Biochemist: The target is precorrin-6A synthase (deacetylating) from Actinomycetes.

Target sequence: MIEPVEVRVVGFGMGPQHVTPEAAGALAGCDYALAVSKRDDDPLLAVRRAVCEAHGVELVVVPDPERDRSPGLDRAGYEGAVADWYAARLAAYRSVLTERGGVCAFLVWGDPSLYDGTIRIVRDLAVPYDVLPGISAPQMLAARHGIVLHDVGQPVHVTTARRLRADVAAGQRNVVVMLTGGVDLEGFEDWTIWWGANLGGAGERLVSGLVRDVVEDIGAARVAAKAEAGWVMDLFLLRAPVDGSDGSDGGDGGDAEGSDDGAA

Starting nanobody: EVQLVESGGGLVQAGGSLRLSCAASGSISNVKQMGWYRQAPGKQRVVVASIDSDGETAYSNSVKGRFTISRDNAKNTVYLQMNSLKPEDTAVYYCWLQKGIYTVYWGQGTQVTVSS

Modelled complex:
Amino acid sequence: MIEPVEVRVVGFGMGPQHVTPEAAGALAGCDYALAVSKRDDDPLLAVRRAVCEAHGVELVVVPDPERDRSPGLDRAGYEGAVADWYAARLAAYRSVLTERGGVCAFLVWGDPSLYDGTIRIVRDLAVPYDVLPGISAPQMLAARHGIVLHDVGQPVHVTTARRLRADVAAGQRNVVVMLTGGVDLEGFEDWTIWWGANLGGAGERLVSGLVRDVVEDIGAARVAAKAEAGWVMDLFLLRAPVDGSDGSDGGDGGDAEGSDDGAA
Amino acid sequence: EVQLVESGGGLVQAGGSLRLSCAASGSISNVKQMGWYRQAPGKQRVVVASIDSDGETAYSNSVKGRFTISRDNAKNTVYLQMNSLKPEDTAVYYCWLQKGIYTVYWGQGTQVTVSS
């Protein structure tokens, strides 16, 4: 008898080594996992395959109907082509879920809460679901650089490369930037950047410093990461210079007040 | 220990309407979703509709446009308005409720029979 469909959206962190005990327990209760592949040689699918193998979960791969389309989860963007693409993906998922039933895992790189469309897709499938968190890229970035994402008592804003300039114009001064397919840092020369690529995986690279000092190093590191791993996934923290115009404190140009304030 | 009690099933002619209700009682804090599955004779239990805690709804393709799910949070009750019923809608309809991690509660089911 085929069991009713239930879904677990599982954040697996930045690679197989980051599957938490709670996520591993969730995967152990899954009958299979489902992934979409755009290409036969998709290196990101290979990571999901490794997670499934490590946890004894069958991976079901559904071909992406059109390779040049991104999954559209923005309901406000109802262009005909985007709506057709989203509907085709939902139909493919429904077909697999209806045929197999049982508990299905959807594997999410990092954590499902950060610029990922899987939760929305699963809600639209009208099935019961749970979400398991994973170690996110911003957490790994901060850990690798040995920093706190925010200064004491100050906010951190999580955004995308597309939105970066608008958000800075609106007053954001301490921003984590994700979805960074080659962002242009012109105008940010005096800002501090902490950049990372392929965190926790093959081709891991880190660069930090004033943008003017490191922008060429970032470009070279991105090329090197892609050459080593066959893919590149990067993000950065970008922080405005300290406003030294309010006094004669004469900062030495490197105000890095992202210090831990001594919690025991 | 959540208890779910479905009601409203019965016999109806094709083209007719029925309204199912499912009342939840017991430890019902932190309910994430409620919904309906159905099971036709000799077939597996399949999705009909869901409604999330924020009121957002979703439907299977076979019922979209004909069925409407709703909930009354004050009564902890979920409803399924079924219009333009077809013989292929004949099934046992099961209410479900999810709270917490991995915890889905199912009702006992209510029979809906649509005659041609």

Structural biologist: Every complex here is a computed model, so structures and binding outcomes alike are predictions rather than measurements.

Biochemist: What do Q33F, S50G and Y102K do to the nanobody?

Structural biologist: They are predicted to impair binding severely. Originally, Gln33 in CDR1 hydrogen-bonds to the backbone of target Tyr129, Ser50 in CDR2 touches target Ala126, and Tyr102 in CDR3 lies against target Arg8, Ala26 and Leu132. The variant cannot be placed reliably, so its new contacts are unknown.

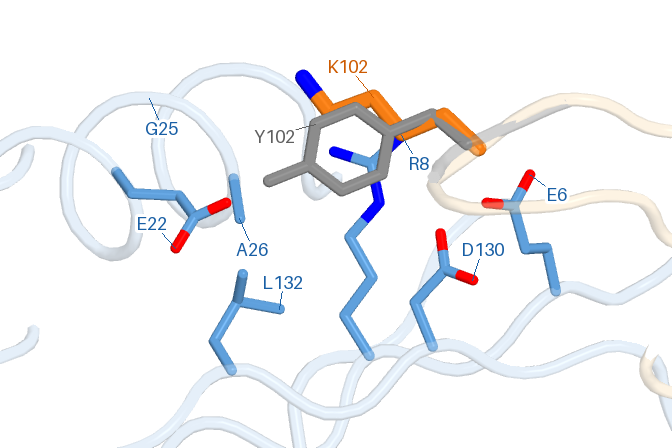
Y102K near target Arg8, Ala26 and Leu132, with the old side chain gray, the new one orange and target residues blue. Each close-up shows one of several predicted models, with close polar atoms joined by dashes; the discussion ignores those that don't recur across predictions.

Biochemist: What about S50Y, Y59A and G100R?

Structural biologist: Computed binding falls sharply. Binder Tyr59 and Gly100 only graze the target to begin with. Tyrosine at 50 might crowd target Ala126, but no dependable model shows this.

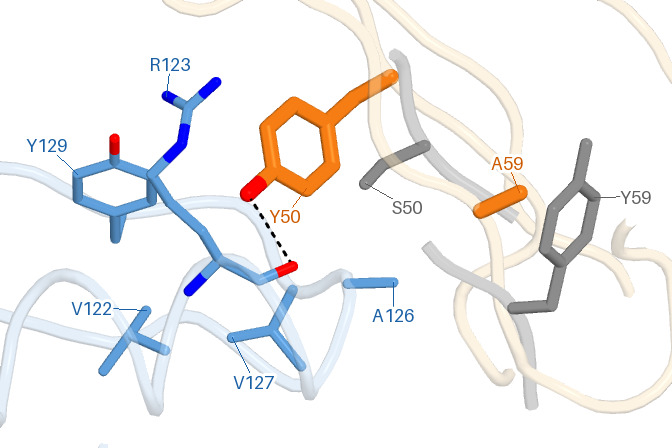
S50Y and Y59A near target Arg123, Ala126 and Tyr129.

Biochemist: And Q33F with A58F and Y59Q?

Structural biologist: A large predicted loss, with no clear binding arrangement. Phenylalanine cannot supply Gln33's side-chain hydrogen bond, and may be too big where binder Ala58 meets target Asp124 and Ala126.

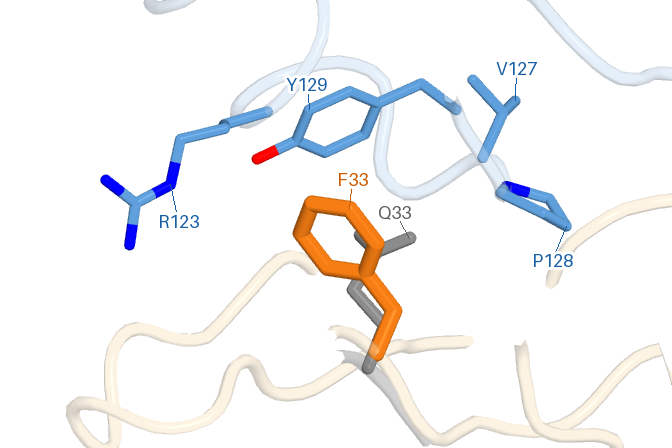
Q33F overlaid on the earlier design's pose, near target Pro128 and Tyr129.

Biochemist: How do D52S and Y102D fare?

Structural biologist: They are predicted to destabilize the complex. Serine gives up the charge behind binder Asp52's salt bridge to target Arg123, while aspartate at 102 could repel target Asp130. The new geometry is too uncertain to tell.

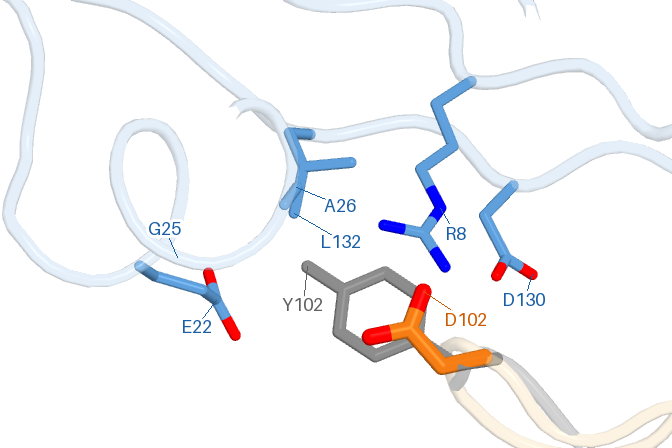
Y102D near target Arg8, Asp130 and Leu132.

Biochemist: What happens with E56R, W96S and I101F?

Structural biologist: They are predicted to be very harmful. Binder Glu56 normally pairs with target Arg123, which arginine would probably repel. Serine also removes the broad ring that Trp96 lays over target Val127 and Pro128. Without a reliable structure, these remain inferences.

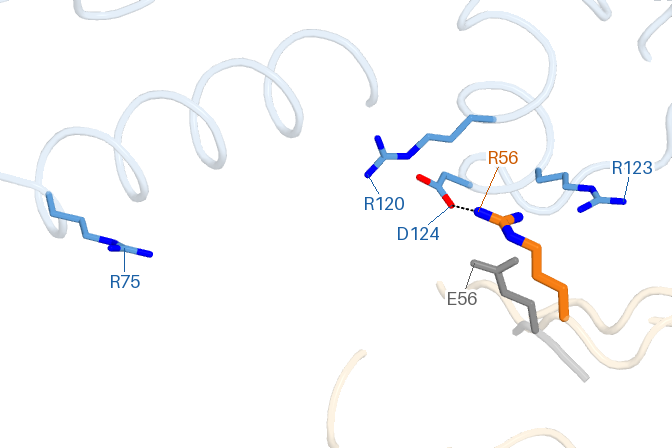
E56R near target Arg120, Arg123 and Asp124.

Biochemist: And D52N alone?

Structural biologist: Computed binding is essentially unchanged. Asparagine loses the salt bridge but still rests against target Arg123, suggesting that this charge is dispensable, perhaps because binder Asp54 and Glu56 also pair with that arginine. The starting design remains the running best.

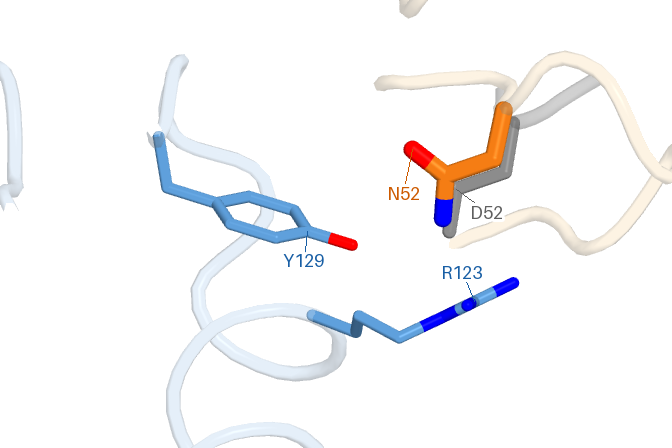
D52N beside target Arg123 and Tyr129.

Biochemist: What do Y102H and V104H give?

Structural biologist: A steep predicted loss, leaving the nanobody's placement uncertain. Binder Val104 sits against target Glu6 and Pro128, and polar histidine may suit the proline ring less well, though the two mutations cannot be separated.

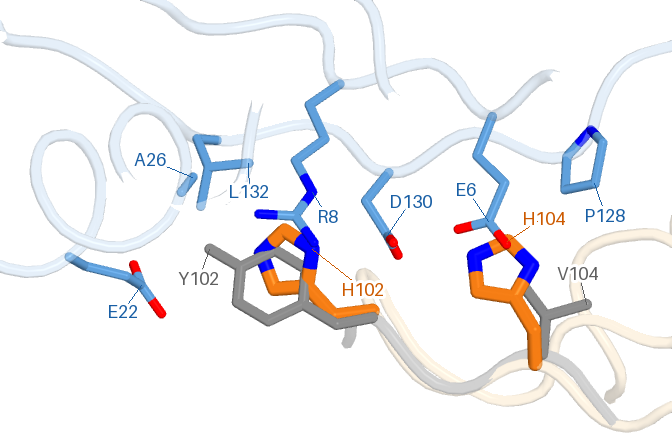
Y102H and V104H overlaid on the earlier design's pose, near target Glu6, Arg8 and Pro128.

Biochemist: How about A58L, I101V and Y102W?

Structural biologist: They are predicted to destabilize the complex greatly. Binder Ile101 only brushes target Asp130, so added bulk at 58 or 102 seems a likelier cause, but the new contacts are unresolved.

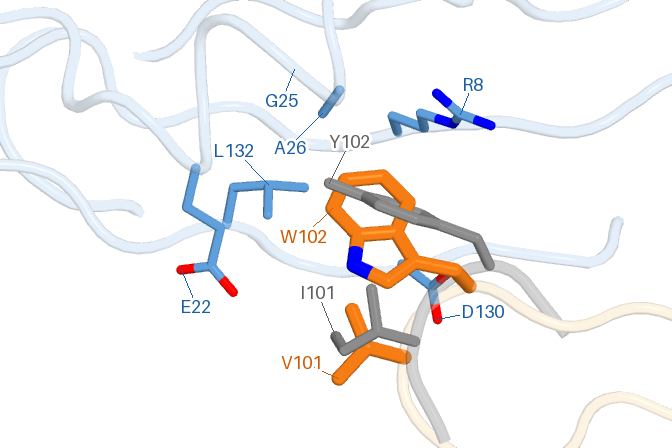
Y102W and I101V near target Arg8, Asp130 and Leu132.

Biochemist: And S50Y, I101S and Y102M?

Structural biologist: Computed binding goes far down, and no credible complex emerges. A large ring again replaces the small serine beside target Ala126, which may matter, although CDR3 changes too.

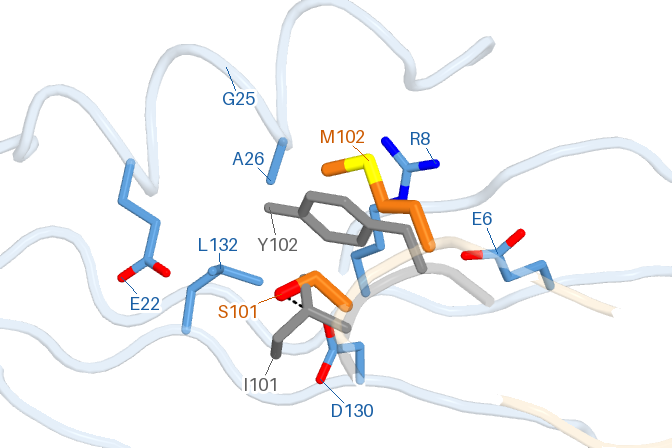
Y102M and I101S near target Glu22, Asp130 and Leu132.

Biochemist: What comes of S50E, I101R and Y102W?

Structural biologist: A heavy predicted loss. Burying glutamate against the target's nonpolar Ala126 could be costly, but there is no trustworthy structure to apportion the blame.

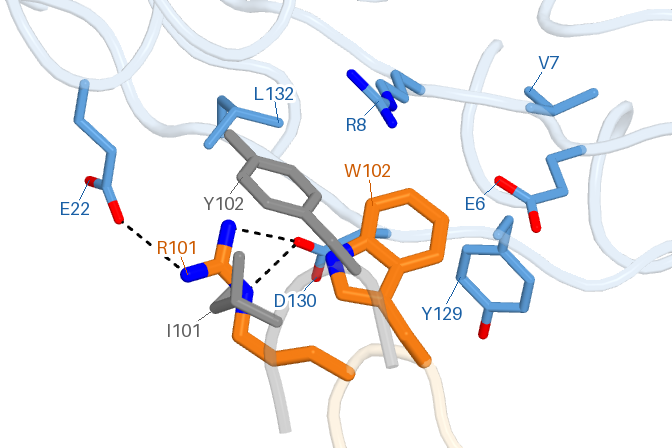
Y102W and I101R near target Arg8, Glu22 and Asp130.

Biochemist: What does A58I do by itself?

Structural biologist: It is predicted to impair binding badly. The variant has no settled placement, but alanine's methyl group probably fits against target Asp124 and Ala126 where branched isoleucine cannot. That agrees with the variants carrying phenylalanine or leucine here.

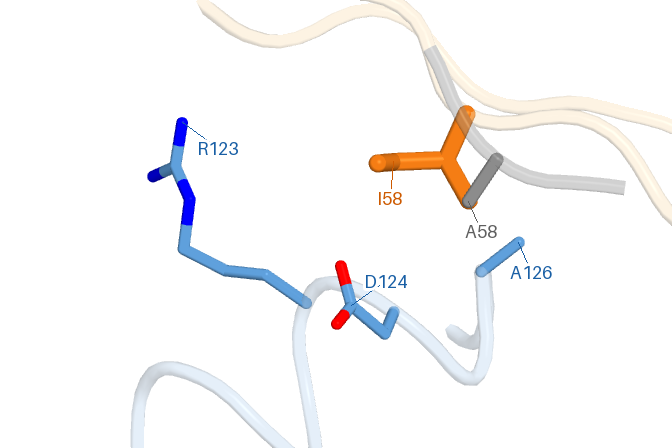
A58I beside target Arg123, Asp124 and Ala126.

Biochemist: And Q98R?

Structural biologist: It is predicted to improve binding. Gln98 in CDR3 hydrogen-bonds to target Asp130 and the Tyr129 backbone. Arginine keeps the backbone bond, forms a salt bridge with Asp130, and stretches along target Pro128, Tyr129 and Asp130. Its length and positive charge both seem to suit this strand. This variant becomes the running best.

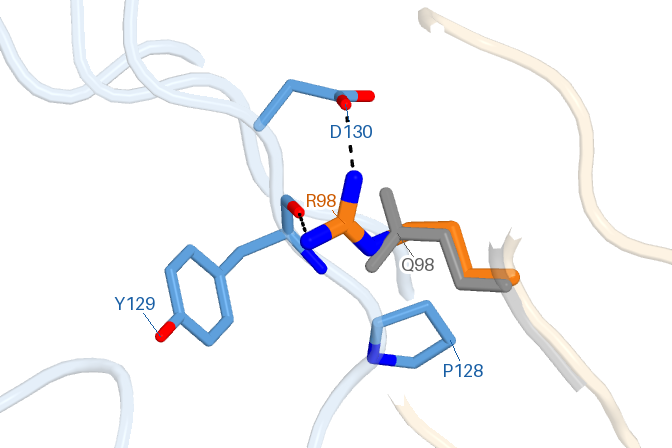
Q98R beside target Pro128, Tyr129 and Asp130.

Biochemist: What about adding G100P and I101L?

Structural biologist: A predicted gain, so both join Q98R in the running best. Leu101 settles against target Asp130, which isoleucine only skims. Pro100 makes as little contact as glycine but might stiffen CDR3. A hydrogen bond from binder Asn61 to target Arg94 disappears, and neither mutation can take sole credit for the gain.

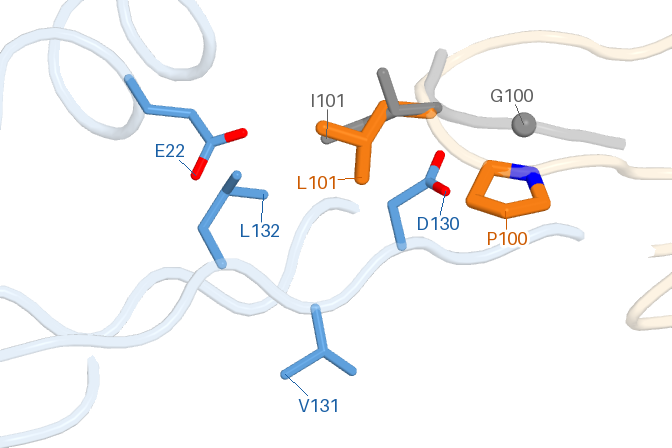
I101L and G100P near target Glu22, Asp130 and Leu132.

Biochemist: On that background, what do Q33F, S50V and L101K do?

Structural biologist: Computed binding drops steeply, with no well-defined complex. They replace the residues meeting target Tyr129, Ala126 and Asp130. Losing Gln33, here hydrogen-bonded to the target backbone at Val127 and Tyr129, is a plausible contributor.

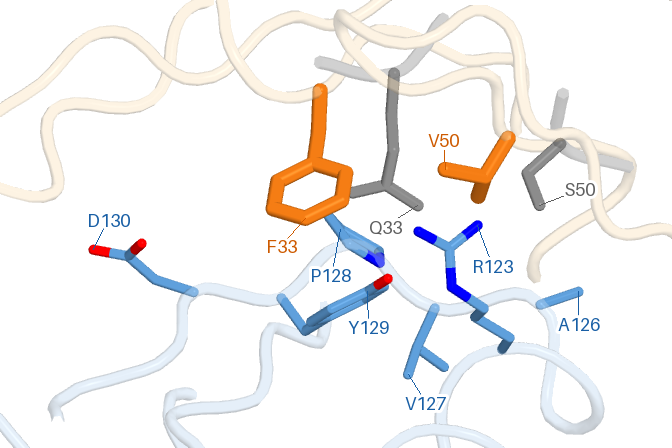
Q33F and S50V near target Ala126, Val127 and Tyr129.

Biochemist: And Q33E, L101G and Y102G?

Structural biologist: They are predicted to be strongly harmful. Glutamate resembles glutamine but cannot donate hydrogen bonds to the target backbone. The glycines remove side chains around target Asp130 and may loosen CDR3, though the model is too uncertain to confirm either explanation.

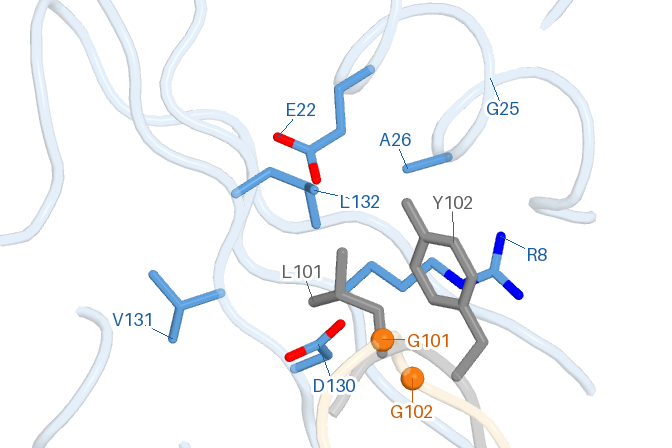
Y102G and L101G near target Arg8, Ala26 and Asp130.

Biochemist: How does Q33I fare alone?

Structural biologist: A large predicted loss. Its contacts cannot be established, but isoleucine has no amide to bond with the backbone of target Val127 and Tyr129. A need for that amide would fit every variant at this position.

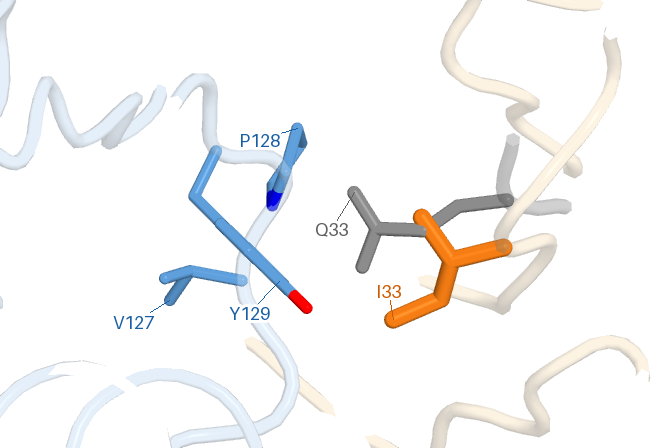
Q33I beside target Val127, Pro128 and Tyr129.

Biochemist: What about D52Q, Y102G and V104L?

Structural biologist: They are predicted to stabilize the complex and enter the running best. Gln52 rests against target Arg123 and Tyr129, giving up aspartate's salt bridge and hydrogen bond. Leu104 reaches target Glu6 as well as Pro128, while Gly102 loses tyrosine's contacts and scarcely meets target Asp130.

Elsewhere, binder Glu56 gains a salt bridge to target Arg120 but loses packing against Arg123, and Leu101 reaches target Glu22. These gains may outweigh Gln33 losing its bond to target Val127 and Arg98 approaching the target's like-charged Arg8. No single mutation can be credited.

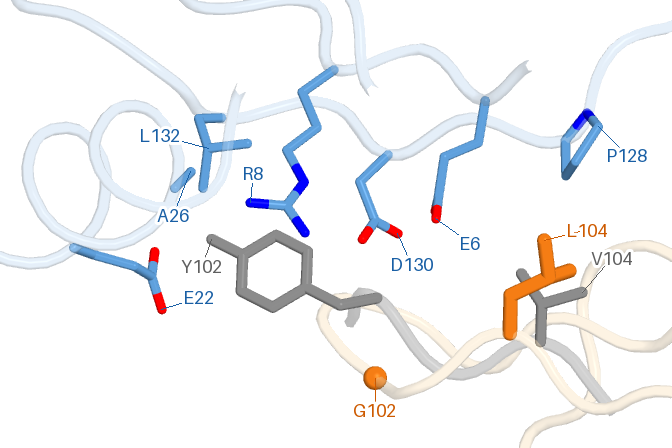
Y102G and V104L near target Glu6, Arg8, Pro128 and Asp130.

Biochemist: Which design is best overall?

Structural biologist: The one carrying D52Q, Q98R, G100P, I101L, Y102G and V104L. It is predicted to bind far better than the start, with a confidently modelled interface.

Final sequence: EVQLVESGGGLVQAGGSLRLSCAASGSISNVKQMGWYRQAPGKQRVVVASIQSDGETAYSNSVKGRFTISRDNAKNTVYLQMNSLKPEDTAVYYCWLRKPLGTLYWGQGTQVTVSS

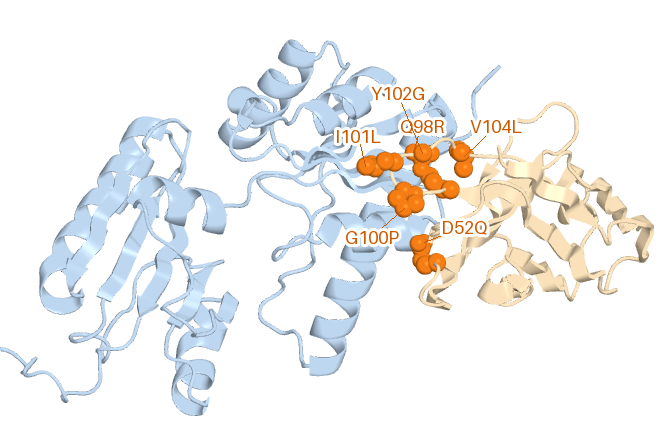
The final complex, with the target pale blue, the binder pale orange and side chains that differ from the start as orange spheres.

Biochemist: So what does this target want from a binder?

Structural biologist: The predictions favor a close fit along target Ala126 to Asp130. That means glutamine at binder position 33 to bond with the backbone, and arginine at 98, which in the final model pairs with target Glu6 and Asp130. Binder Trp96, Leu101 and Leu104 supply hydrophobic packing, while framework Tyr37, Arg45 and Trp106 surround target Pro4.

In CDR2, they favor small residues at 50 and 58 and acidic ones at 54 and 56, facing the target's Arg120 and Arg123 patch. Position 52 accepts a neutral amide, and Tyr102 is dispensable in at least one combination. The clearest things to avoid are replacing Gln33 and enlarging Ala58. Changing Ser50, reversing Glu56's charge or shrinking Trp96 also looks unfavorable, though that evidence comes only from combined mutations.